Nanobody variants against an Actinomycetes calcium-binding protein

The binder covers a largely helical surface of its target, a calcium-binding protein from Actinomycetes, where acidic side chains lie among nonpolar ones. Every structure and outcome here is predicted, and none comes from a binding measurement.

Target sequence: MTSLSDAELDALVEQAIVDAYDEREQHAAFHALLEEHLIMPFQTSVLGVQVTVTKIDTSPGGEIVGICTRGKHRQAIGILSLPLPTPRPVGAEWIDAYRHWAC

Starting nanobody sequence: QVQLQESGGGLVQPGGSLRLSCAASGFTSNTFLLSWVRQAPGEGREWVSSIQARTGSIRYADSVKGRFTIARDNVKNTLYLLMDSLKSDDTAVYYCARFYNDSGKYRISWGQGTQVTVSS

Predicted starting complex, target first:
């Protein structure tokens, strides 16, 4: 598993935003791409605790979040703050593209 | 500000060829992609081809591979799209687009578009 180059990330961002006119539409496009391509559920470790990421959602502030569960506990964590497992889930390149676009 | 103006569209028979041009006032150092994008009536915009501004790396949509060629002339600040073996499905307004970074934000400059119509 290797990091995508800036050129590869620029190409993914182009693909995501080509049909979006403003920043809000661009953000919605990343949400849709993550829902379509990121294979869930997947497990990851947050501060040494294993959690299951079950779906993508939008926070009240408009950020893309992963819905994380552990037993009966449920928490939304910003998808860009979420550590990814090794191997990375299928579709994780779209998290990389979203990070590249947002940062 | 970079200004983009497309030309070279027109009416052509299936199997025909056209060369689109996009005259730019200049390509700035914060430009990362130069692209052709098309839009058929009632549809969203469809990516066609891009050149990476820094590396010159070229990409094509699967629907146009082998038929279309993107090119850039840095002396004339012009982006071209050479279209061969045109089909009715290629009918659209073709836009030149510049993708650039403005203080950490992705921005797109669009031209006004040029109409390509493929019909018998």
């Amino acid at each position: 598993m290797t990091s995508l180059s800036d050129a590869e990330l620029d190409a993914l961002v182009e693909q995501a935003i080509v049909d979006a006119y403003d920043e809000r539409e661009q953000h919605a496009a990343f949400h849709a791409l993550l829902e379509e391509h990121l294979i869930m559920p997947f497990q990851t470790s947050v501060l040494g605790v294993q959690v299951t990421v079950t779906k993508i959602d939008t926070s009240p502030g408009g950020e893309i979040v992963g819905i994380c569960t552990r037993g009966k506990h449920r928490q939304a964590i910003g998808i860009l703050s979420l550590p990814l497992p090794t191997p990375r889930p299928v579709g994780a390149e779209w998290i990389d593209a979203y990070r590249h676009w947002a940062c | 500000q970079v200004q983009l103006q497309e030309s070279g569209g027109g009416l052509v028979q299936p199997g025909g060829s056209l060369r689109l041009s996009c005259a730019a006032s200049g390509f700035t150092s914060n430009t990362f992609l130069l692209s052709w994008v098309r839009q058929a009536p009632g549809e969203g915009r469809e990516w066609v081809s891009s050149i990476q501004a820094r590396t010159g790396s070229i990409r094509y949509a699967d629907s146009v591979k082998g038929r279309f060629t993107i090119a850039r002339d840095n002396v004339k600040n012009t982006l071209y799209l050479l279209m061969d073996s045109l089909k009715s499905d290629d009918t659209a307004v073709y836009y030149c687009a510049r993708f650039y970074n403005d203080s950490g934000k992705y921005r797109i400059s669009w031209g006004q578009g040029t109409q390509v119509t493929v019909s018998s």

Residues are numbered sequentially along each chain, without an antibody scheme. Every edit is in the binder, and each variant is compared with the baseline, the best design so far.

Problem: Ile108 in CDR3 rests against target Ile17. Suppose I108F were present. Would predicted binding be poorer?

Solution: Yes, poorer. The variant has no reliable placement on the target, so its contacts are unknown. The larger ring may be hard to accommodate in this design.

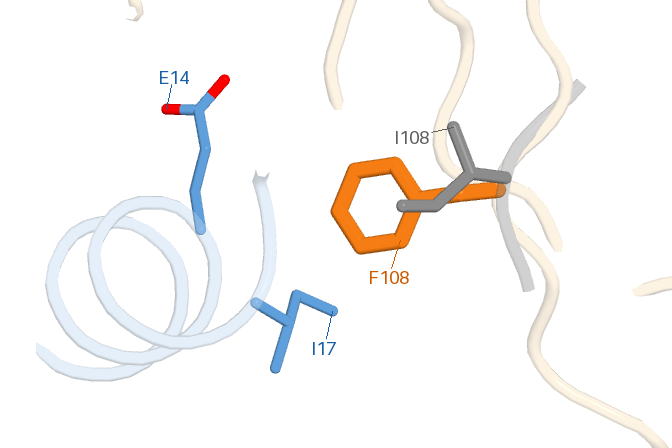
I108F is laid onto the earlier pose near target Glu14 and Ile17, with the old side chain gray, the new one orange and target residues blue. Throughout, dashed lines are the polar contacts of just the one model drawn; a bond that most other predictions lack is treated as absent in the text.

Problem: Leu33 in CDR1 touches target Asp10 and Glu14. Tyr106 in CDR3 hydrogen-bonds to target Asp10 and His100 and lies against Val13, His100 and Trp101. Does L33S/Y106I undermine the baseline?

Solution: Yes, it undermines predicted binding, and no dependable complex emerges. Losing either leucine's bulk or tyrosine's ring and hydroxyl could be responsible.

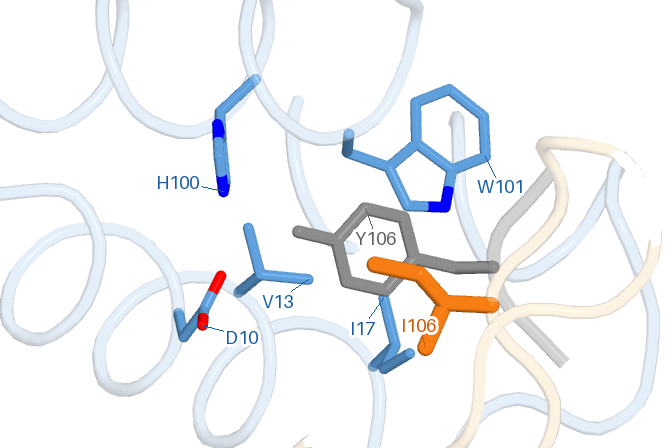
Y106I is shown with target Asp10, Val13, Ile17, His100 and Trp101.

Problem: Lys105 in CDR3 forms a salt bridge with target Glu23. Does K105R make the binder stick better?

Solution: No, predicted binding is worse, and the pose is uncertain. Arginine keeps the charge, so its longer reach or broader tip may fit less well.

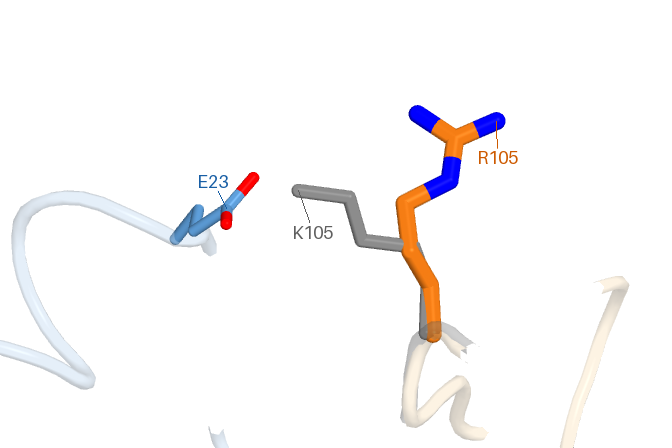
K105R is shown with target Glu23.

Problem: Ile58 in CDR2 has no lasting contact with the target. Is I58T beneficial, detrimental or neutral?

Solution: Detrimental in the prediction, with no trustworthy placement. The contacts do not explain this loss.

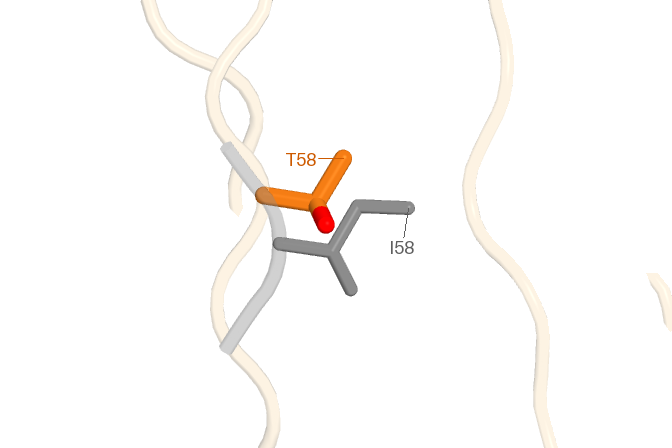
I58T is shown with no target residue near enough to draw.

Problem: Ser35 in CDR1 hydrogen-bonds to target Glu14. Suppose S35W were present. Would this be a poorer binder?

Solution: Yes, it is predicted to be poorer, and its position is unresolved. Tryptophan removes the hydroxyl and probably crowds a space suited to a small residue.

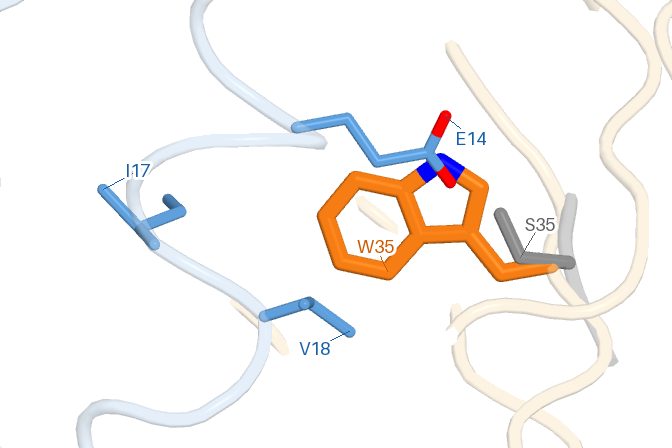
S35W is laid onto the earlier pose near target Glu14, Ile17 and Val18.

Problem: Phe32 in CDR1 leans against target Asp10. Does F32I undermine what the baseline does well?

Solution: No, it builds on it with a large predicted gain, and F32I is carried forward. Ile32 still touches target Asp10. Binder Phe99 gains contact with target Asp10 and Val13, and binder Ile108 with target Val18. Some contacts go, including the hydrogen bond from binder Gln52 to target Asp10. The smaller side chain may let CDR3 settle closer to the helix.

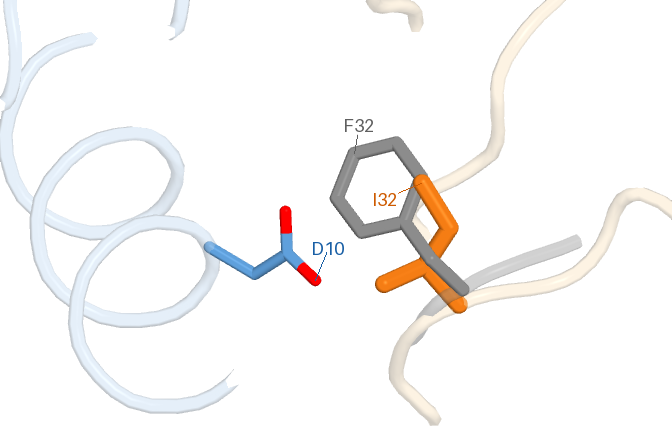
F32I is shown with target Asp10.

Problem: Binder Ile108 now touches target Ile17 and Val18. Does I108F make this baseline stick better?

Solution: No, predicted binding is far worse, with no credible pose. Ile32 apparently does not suffice to make the ring acceptable.

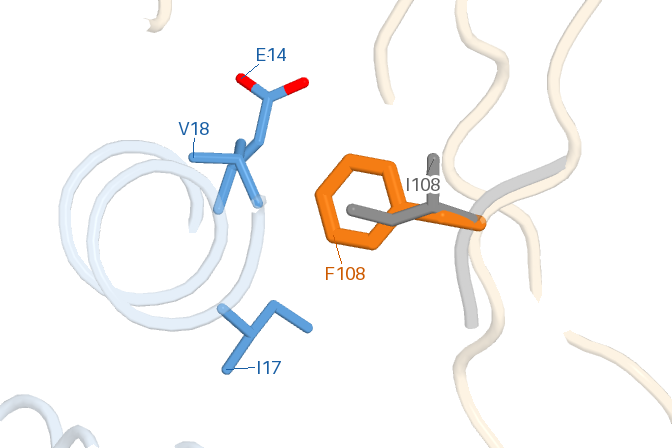
I108F is laid onto the earlier pose near target Glu14, Ile17 and Val18.

Problem: Arg59 in CDR2 touches target Ala11, and Phe99 in CDR3 covers target Asp10, Val13, Glu14 and Ile17. Choose a label for R59Y/F99Y: beneficial, detrimental or neutral.

Solution: Detrimental, as modelled. Tyr59 keeps target Ala11, but Tyr99 loses target Ile17. Binder Leu33 and Gln52 regain target Asp10, while binder Arg45 loses packing against target Asp19 and Tyr21, and binder Tyr106 against target Val13. A hydroxyl at position 99 may disturb a nonpolar fit, though this variant cannot separate the edits.

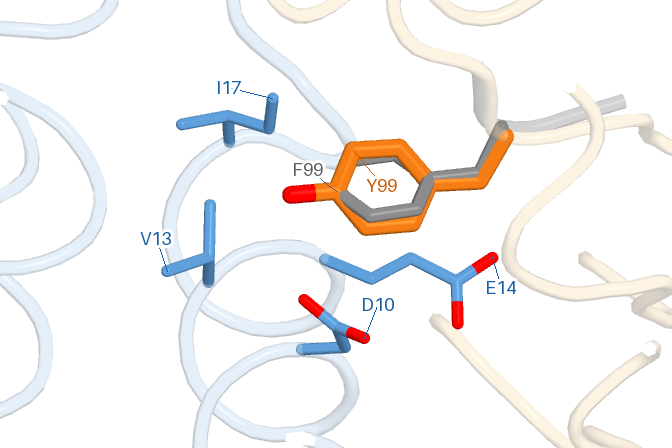
F99Y is shown with target Asp10, Val13, Glu14 and Ile17.

Problem: Binder Lys105 pairs with target Glu23, while binder Tyr106 meets target Val13 and Trp101 and hydrogen-bonds to His100. Suppose K105R/Y106N were present. Would binding be poorer?

Solution: Yes, far poorer in the prediction, and no reliable interface forms. Asparagine probably cannot replace the ring's broad contact, but K105R, unfavorable alone earlier, may share the blame.

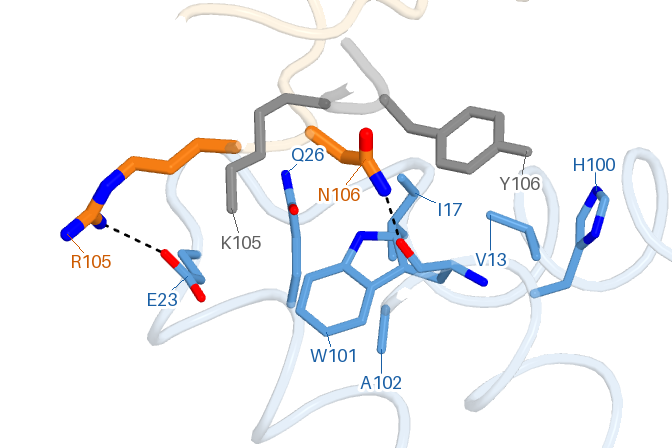
K105R/Y106N is shown with target residues including Val13, Glu23, His100 and Trp101.

Problem: Asn101 in CDR3 makes no persistent target contact, and binder Ile108 touches target Ile17 and Val18. Does N101K/I108F undermine the baseline?

Solution: No, predicted binding improves, and both edits are carried forward. Phe108 spans target Glu14, Ile17 and Val18, while Lys101 finds no steady partner. Nearby packing shifts, with binder Tyr106 gaining target Asp10 as binder Phe99 loses it. Since I108F alone fares badly on the same baseline, Lys101 appears to make the ring acceptable, perhaps through loop shape or attraction to the acidic surface. Its effect without Phe108 is untested.

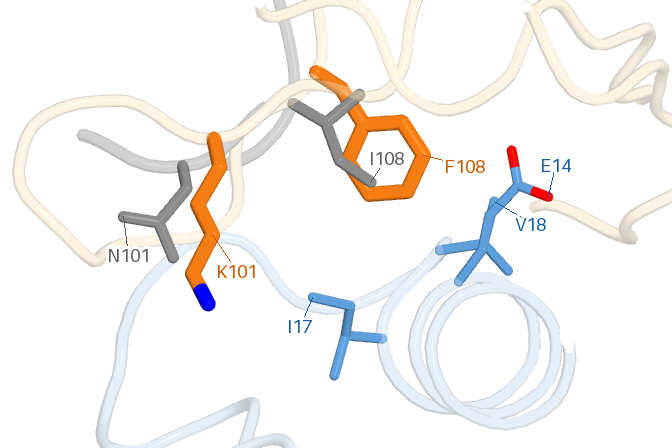
N101K/I108F is shown with target Glu14, Ile17 and Val18.

Problem: Gln52 in CDR2 touches target Ala7 and hydrogen-bonds to its backbone. Does Q52V help the binder stick?

Solution: No, computed binding is far worse, and the placement is uncertain. Valine is shorter and its side chain cannot hydrogen-bond, which probably removes an anchor at this end of the helix.

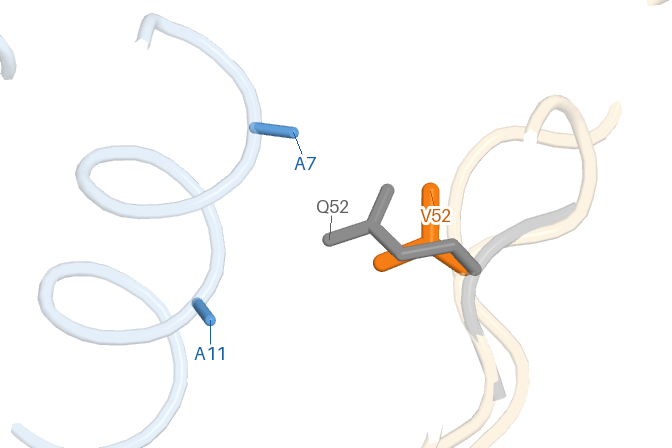
Q52V is laid onto the earlier pose near target Ala7 and Ala11.

Problem: Binder Leu33 lies against target Glu14. Which label fits L33D: beneficial, detrimental or neutral?

Solution: Beneficial in the prediction, so L33D joins the baseline. Asp33 still touches target Glu14, bringing like charges close. Binder Arg45 and Trp47, both in the framework, gain contact with target Val18, while Trp47 loses its hydrogen bond to target Glu14. The added packing may outweigh these costs, but the contacts give no clear explanation.

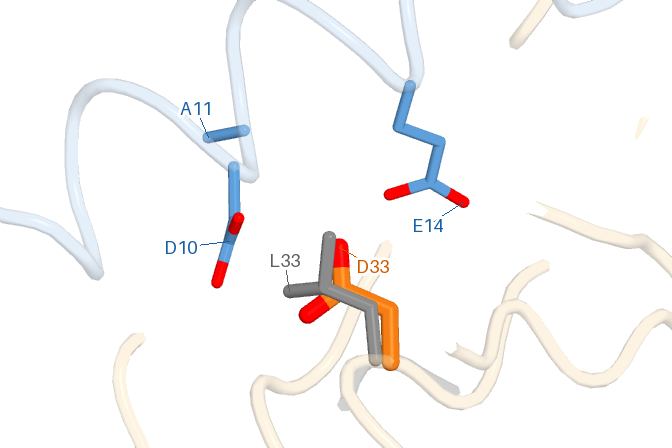
L33D is shown with target Asp10, Ala11 and Glu14.

Problem: Binder Phe99 sits against target Val13, Glu14 and Ile17. Suppose F99R were present. Would this be a poorer binder?

Solution: Yes, it is predicted to be far poorer, with no dependable pose. Despite the nearby acids, a charged side chain probably suits the target's valine and isoleucine badly.

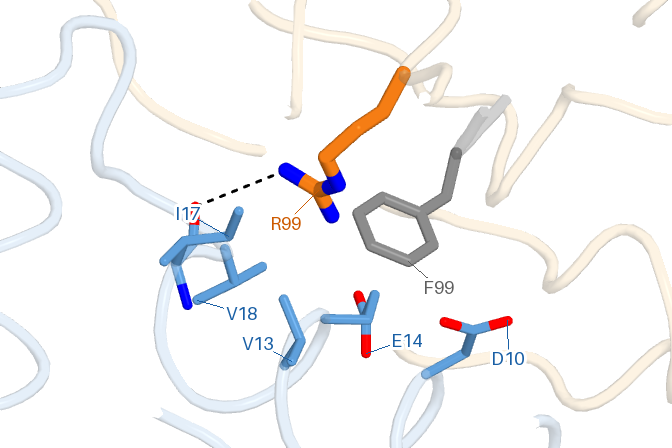
F99R is shown with target Asp10, Val13, Glu14, Ile17 and Val18.

Problem: Binder Arg59 touches target Ala11. Does R59Y alone undermine the baseline?

Solution: No, predicted binding keeps pace, and the baseline retains Arg59. Tyr59 touches target Glu8 and Ala11, while binder Asp33 loses its packing against target Glu14. This points toward F99Y as the trouble in R59Y/F99Y, although the baselines differ.

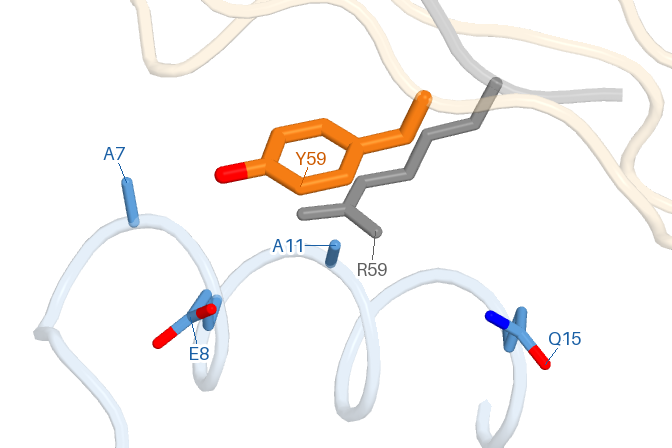
R59Y is shown with target Ala7, Glu8, Ala11 and Gln15.

Problem: Binder Ile32 touches target Asp10, and binder Ser35 hydrogen-bonds to target Glu14. Does I32M/S35Y make the binder stick better?

Solution: No, predicted binding is far worse, and no convincing complex results. Crowding at position 35 would agree with S35W, but methionine may also contribute.

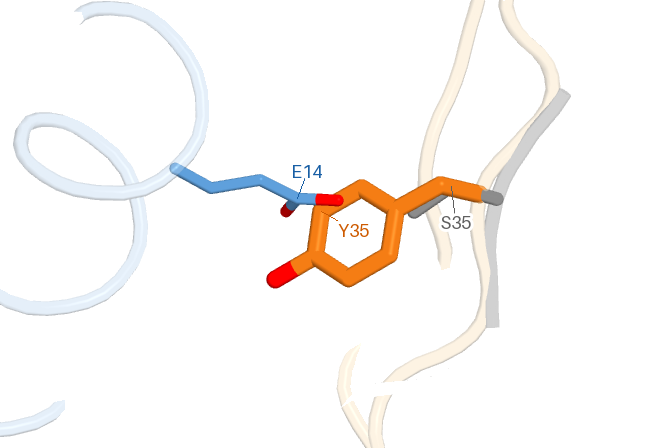
S35Y is laid onto the earlier pose near target Glu14.

Problem: Binder Tyr106 hydrogen-bonds to target Asp10 and His100 and rests against Val13 and Trp101. Is Y106Q beneficial, detrimental or neutral?

Solution: Strongly detrimental in the prediction, leaving the pose unresolved. Glutamine can hydrogen-bond, but probably lacks the reach and flat surface needed to bridge these target residues.

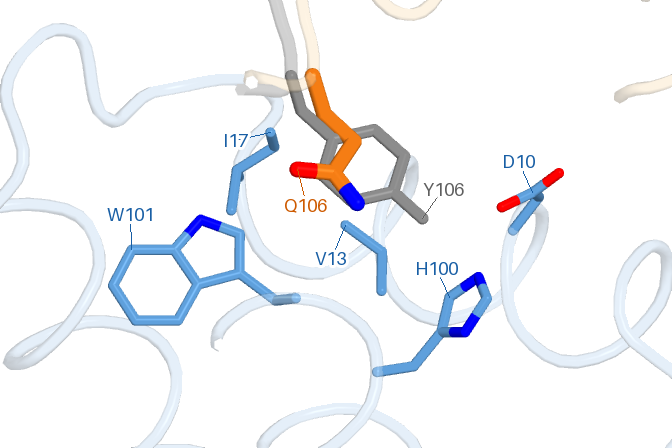
Y106Q is shown with target Asp10, Val13, Ile17, His100 and Trp101.

The best design overall carries F32I/L33D/N101K/I108F. It is predicted to bind far better than the start, and its interface is modelled with confidence.

Final sequence: QVQLQESGGGLVQPGGSLRLSCAASGFTSNTIDLSWVRQAPGEGREWVSSIQARTGSIRYADSVKGRFTIARDNVKNTLYLLMDSLKSDDTAVYYCARFYKDSGKYRFSWGQGTQVTVSS

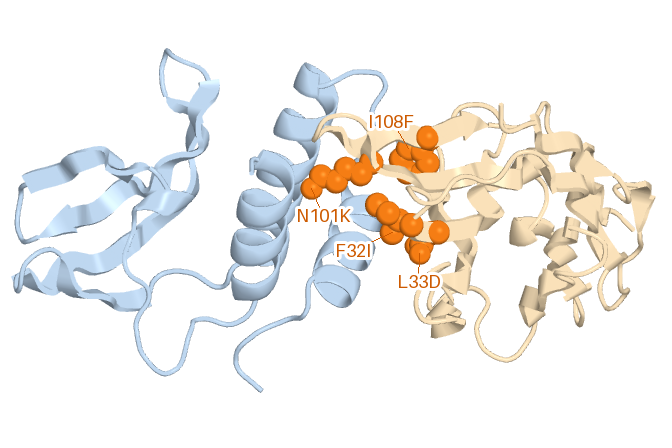
The final complex shows the target in pale blue and the binder in pale orange, with side chains that differ from the start as orange spheres.

The predictions favor a binder that covers target Val13, Ile17 and Val18 with nonpolar surface. Binder Phe99 and Phe108 supply it, with framework Val37, Arg45 and Trp47 gathered around target Val18. Phe108 is favored only alongside Lys101. At binder position 32, isoleucine does much better than phenylalanine, and at 33, aspartate does better than leucine despite the neighboring negative charge.

Around that patch, the predictions favor keeping specific polar partners: binder Ser35 and Ser50 for target Glu14, binder Gln52 for the backbone of target Ala7, binder Lys105 for target Glu23, and binder Tyr106 between target Asp10 and His100. Binder position 59 accepts arginine or tyrosine. The changes to avoid are bulky rings at 35, valine at 52, threonine at 58, arginine at 99 or 105, probably tyrosine at 99, and loss of the aromatic side chain at 106.